# Reading a nanobody interface one mutation at a time

The target is a DUF1413 domain-containing protein from Aeromonas.

Target sequence: MNMLNTAQIAQAQQLVDNMAKGTYTVKQIFGTSWANVPKKNLYGKCFKDAVMNGKINNIGFNTIKSNNHNVYDIK

Starting nanobody, numbered sequentially rather than by an antibody scheme: QVQLQESGGGLVQAGGSLRLSCAASGSISSIDRMGWYRQAPGKQRELLASISSDGDTNYADSVKDRFTISRDNAKNTVYLQINSLKPEDTAVYYCNSLVLLPSGSFRNYWGQGTQVTVSS

All structures and binding outcomes here are computed predictions, not assay results.

## Around the target's N18 and Y24

Round 1 tries L98W in the binder's CDR3, where leucine packs against the target's N18. The thing to notice is that it is predicted to impair binding. The variant has no reliable pose, so the reason is a guess: tryptophan may be too bulky here. The starting design remains the template, the best design so far.

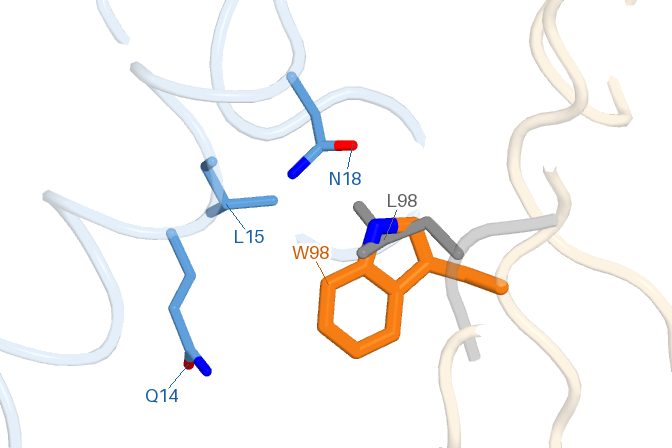
L98W overlaid on the template's pose near target Q14, L15 and N18, with the old side chain gray, the new one orange and target residues blue. Dashes in these pictures mark polar contacts in a single prediction; the text goes by what most predictions agree on, which may be fewer bonds.

Round 2 combines N58S in CDR2 with S105L in CDR3. N58 hydrogen bonds to the target's A20 backbone and Y24, also packing on Y24, while S105 only grazes target Q14. The pair probably improves binding, going by the prediction, and becomes the template. S58 keeps just the Y24 hydrogen bond, and L105 packs against target A10 and Q11. Extra nonpolar contact with that helix is a plausible reason, but neither mutation can be credited alone.

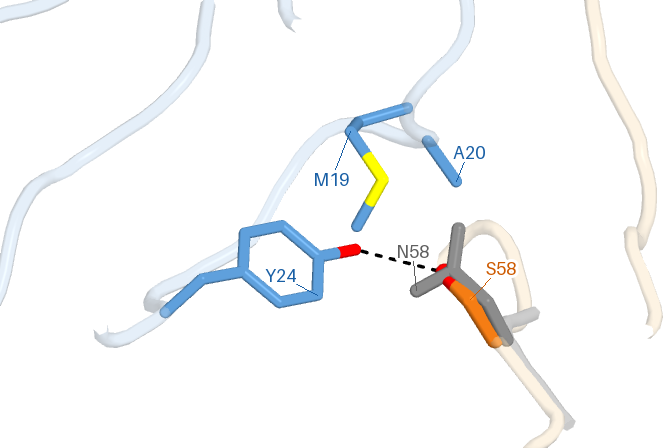
N58S beside target M19, A20 and Y24.

## CDR3 at the target's Q14 and L15

Round 3 is F106H. The binder's phenylalanine packs against target Q14 and L15, and its backbone hydrogen bonds to Q14. Computed against the template, the outcome is strongly negative for binding. No trustworthy pose emerges. Histidine keeps a ring, but a smaller, more polar one that likely suits L15 poorly.

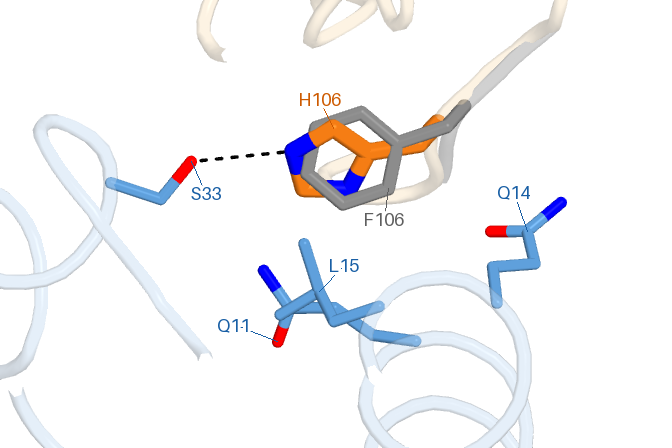
F106H with target Q11, Q14, L15 and S33.

Round 4 replaces the same ring with a branched hydrocarbon, F106I. Assessed by prediction, this binder badly underperforms the template. Its placement is uncertain too. Hydrophobicity alone seems insufficient, so the ring's reach and flat shape may matter.

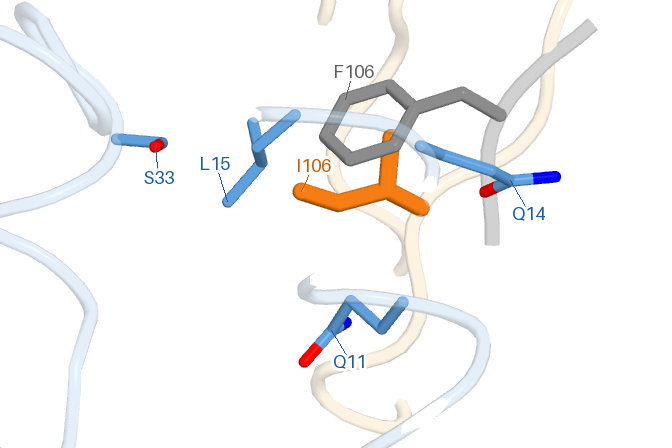
F106I with target Q11, Q14, L15 and S33.

Round 5, F106E, puts a carboxylate where the ring meets Q14 and L15. The predicted call: much worse. Again there is no dependable pose, though burying a charge beside leucine would be costly. The template keeps F106.

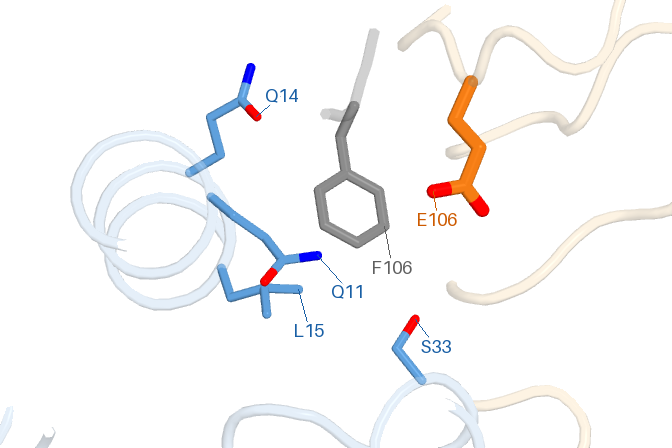
F106E overlaid on the template's pose near target Q11, Q14, L15 and S33.

## The helical patches at the target's S33 and A10

Round 6 makes D32N in CDR1, where aspartate hydrogen bonds to target S33. It is worth a look because it is predicted to improve binding. N32 keeps that bond and adds one to the target's F30 backbone, plausibly because an amide can donate to a carbonyl and a carboxylate cannot. Meanwhile, binder R33 loses its own bond to the F30 backbone, and binder S58 its bond to Y24. N32 joins the template.

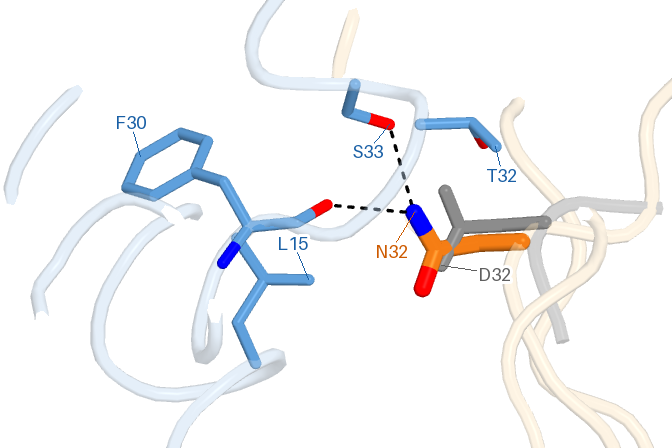
D32N among target L15, F30, T32 and S33.

Round 7 tries L105H, changing the leucine that rests on target A10 and Q11. This probably impairs binding severely, according to the model. H105 merely brushes Q14, although binder L98 gains contact with target L15. The polar ring apparently cannot reproduce leucine's packing.

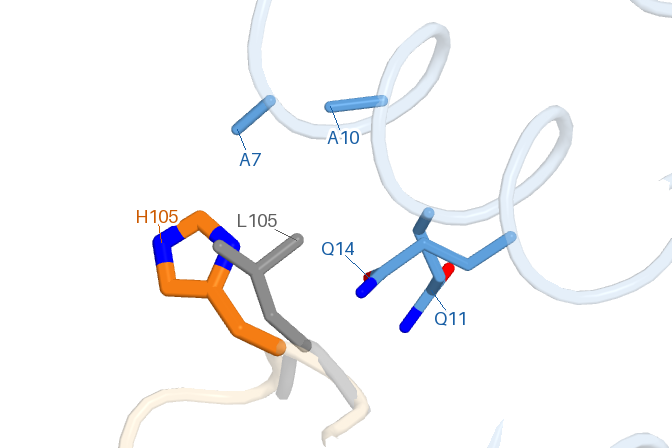
L105H beside target A7, A10, Q11 and Q14.

Round 8 swaps that leucine on A10 and Q11 for a larger side chain, L105Y. The computed comparison with the template is heavily negative for binding. Y105 packs on target A7 instead. L98 again gains L15, but binder R33 loses its bond to the target's I29 backbone. Both replacements abandon A10 and Q11, suggesting that leucine's fit there matters. L105 stays.

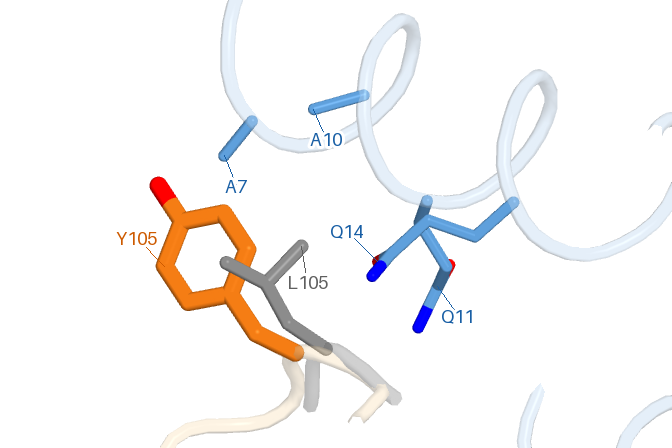
L105Y beside target A7, A10, Q11 and Q14.

## CDR1 and CDR2, from the target's I29 to A20

Round 9 is R33Y in CDR1, replacing the arginine that hydrogen bonds to the target's I29 backbone. In the prediction, the binder falls far short of the template. Its pose is unresolved, but a rigid tyrosine may be unable to reach the backbone as a long, flexible arginine does.

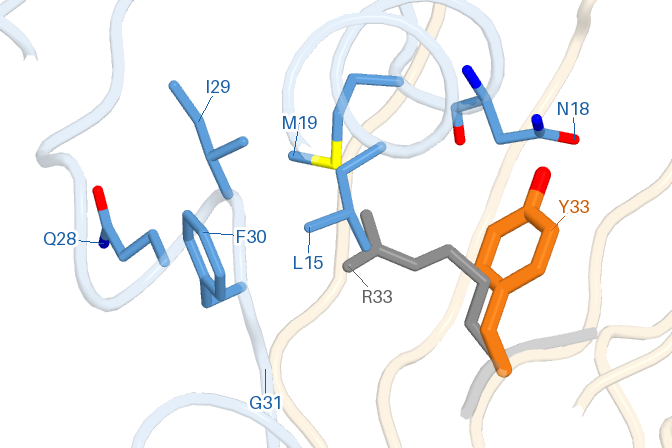
R33Y overlaid on the template's pose near target N18, M19, I29 and F30.

Round 10 pairs R33W with S58F, changing both that bond donor to I29 and the serine lying against target Y24. The computed call is much worse, with no credible pose. Losing arginine could be enough, given round 9, but the effect of F58 cannot be separated out.

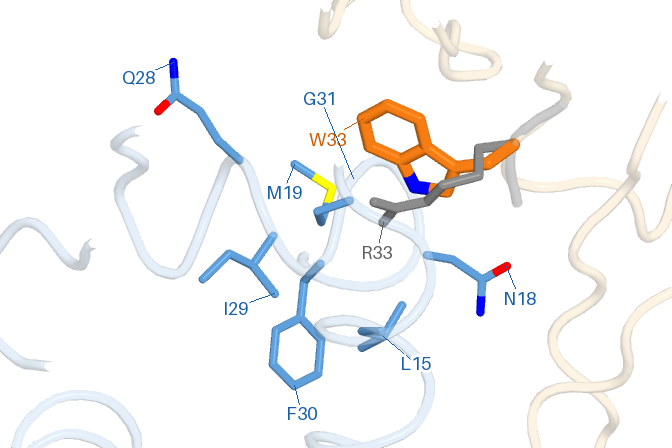
R33W overlaid on the template's pose near target N18, M19, I29 and F30.

Round 11 tries S50R in CDR2, where serine hardly reaches target N18. What stands out is a predicted drop in binding. R50 packs on N18 and bonds to its backbone, and binder R33 also gains a bond to that backbone. However, the binder's framework residue Y37 loses its bond to N18. The new contacts may not repay that loss and the cost of burying another charge. S50 stays.

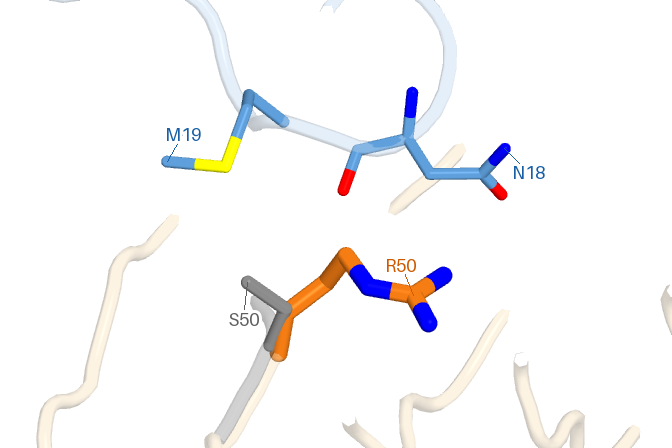
S50R next to target N18 and M19.

Round 12 combines S58D and G104D. S58 packs on target Y24, and G104 in CDR3 bonds through its backbone to target Q11. Together they probably weaken binding a great deal in the model, and no convincing pose is found. Charge beside Y24 or loss of glycine's flexibility could be responsible. Neither mutation is kept.

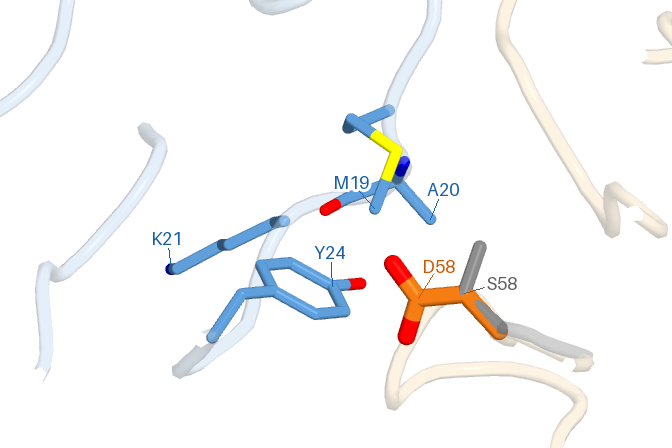
S58D overlaid on the template's pose near target M19, A20, K21 and Y24.

Round 13 makes Y59S in CDR2, where tyrosine only skims target A20 and K21. Computed against the template, the result is positive for binding. S59 is just as peripheral, while binder L98 gains packing on target L15. That contact also appears in the poorer variants of rounds 7 and 8, so the contacts do not really explain the gain. S59 enters the template.

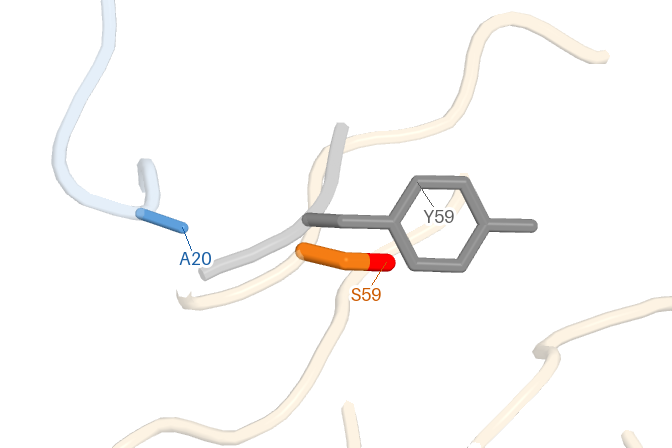
Y59S near target A20.

## CDR1 and CDR3 around the target's L15

Round 14 pairs N32Y with F106Y. N32 bonds to target S33 and the F30 backbone, while F106 packs on Q11, Q14 and L15 and makes its backbone bond to Q14. Assessed computationally, the binder greatly underperforms the template and cannot be placed reliably. Losing the amide or adding a hydroxyl to the packed ring might each hurt, but this round cannot distinguish them.

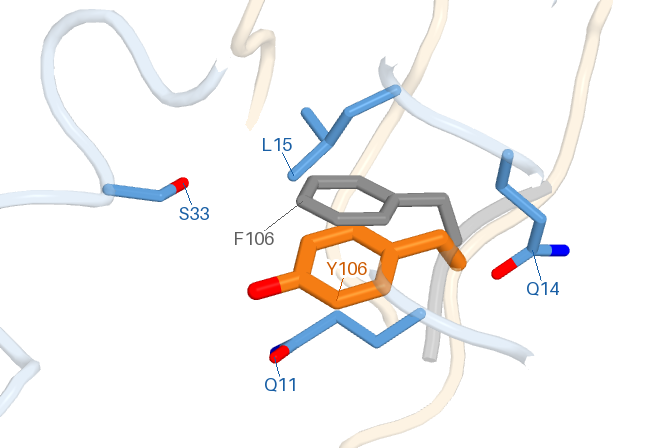
F106Y overlaid on the template's pose near target Q11, Q14, L15 and S33.

Round 15, F106G, removes the side chain covering Q11, Q14 and L15. The predicted call: far worse. The backbone bond to Q14 survives, but the packing disappears. Binder R33 shifts its backbone partner from I29 to Q28, and binder L47 and S50 gain contacts with N18. Y37 loses its N18 bond, and L105 leaves Q11. The ring therefore seems to hold the wider interface in position.

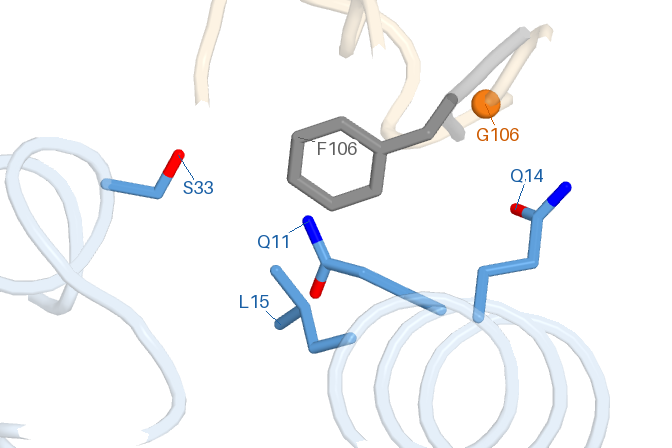
F106G with target Q11, Q14, L15 and S33.

Round 16 tries R33Q. The arginine now packs against target N18 and M19 while bonding to the I29 backbone. This one deserves a look for its large predicted loss of binding. No firm pose results. Glutamine can donate hydrogen bonds, so the missing ingredient is probably arginine's length or charge. R33 stays.

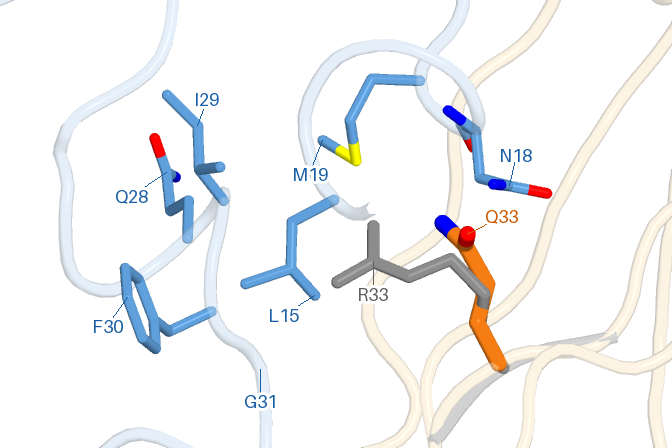
R33Q overlaid on the template's pose near target N18, M19, I29 and F30.

## The whole interface

The best design is the round 13 template, carrying D32N, N58S, Y59S and S105L. It is predicted to bind far better than the start, with a confidently modelled interface.

Final sequence: QVQLQESGGGLVQAGGSLRLSCAASGSISSINRMGWYRQAPGKQRELLASISSDGDTSSADSVKDRFTISRDNAKNTVYLQINSLKPEDTAVYYCNSLVLLPSGLFRNYWGQGTQVTVSS

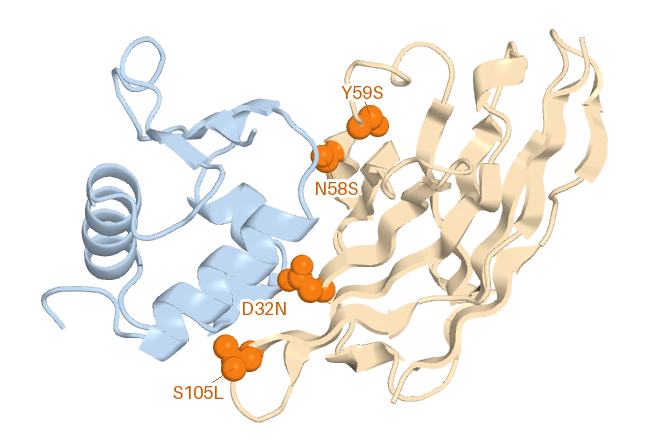
The final complex, with the target pale blue, the binder pale orange and side chains that differ from the start as orange spheres.

Along the target's first helix, the predictions favor well-fitted nonpolar side chains from CDR3: F106 on Q11, Q14 and L15, L105 on A10 and Q11, and L98 on L15 and N18. Backbone bonds from binder G104 to Q11 and F106 to Q14 accompany that packing.

At the target's I29, F30 and S33, they favor hydrogen bond donors from CDR1: a long arginine at 33 and a neutral amide at 32. In CDR2 they favor keeping serines at 50, 58 and 59, although S58, which bonds to Y24 and the A20 backbone in the final model, is never introduced alone. Binder Y37 on N18, L47 on M19 and A20, and D54 on T32 complete the interface, but are never mutated.

The predictions argue against replacing F106 or R33, putting histidine or tyrosine at 105, and crowding the target's N18 with tryptophan at 98 or arginine at 50.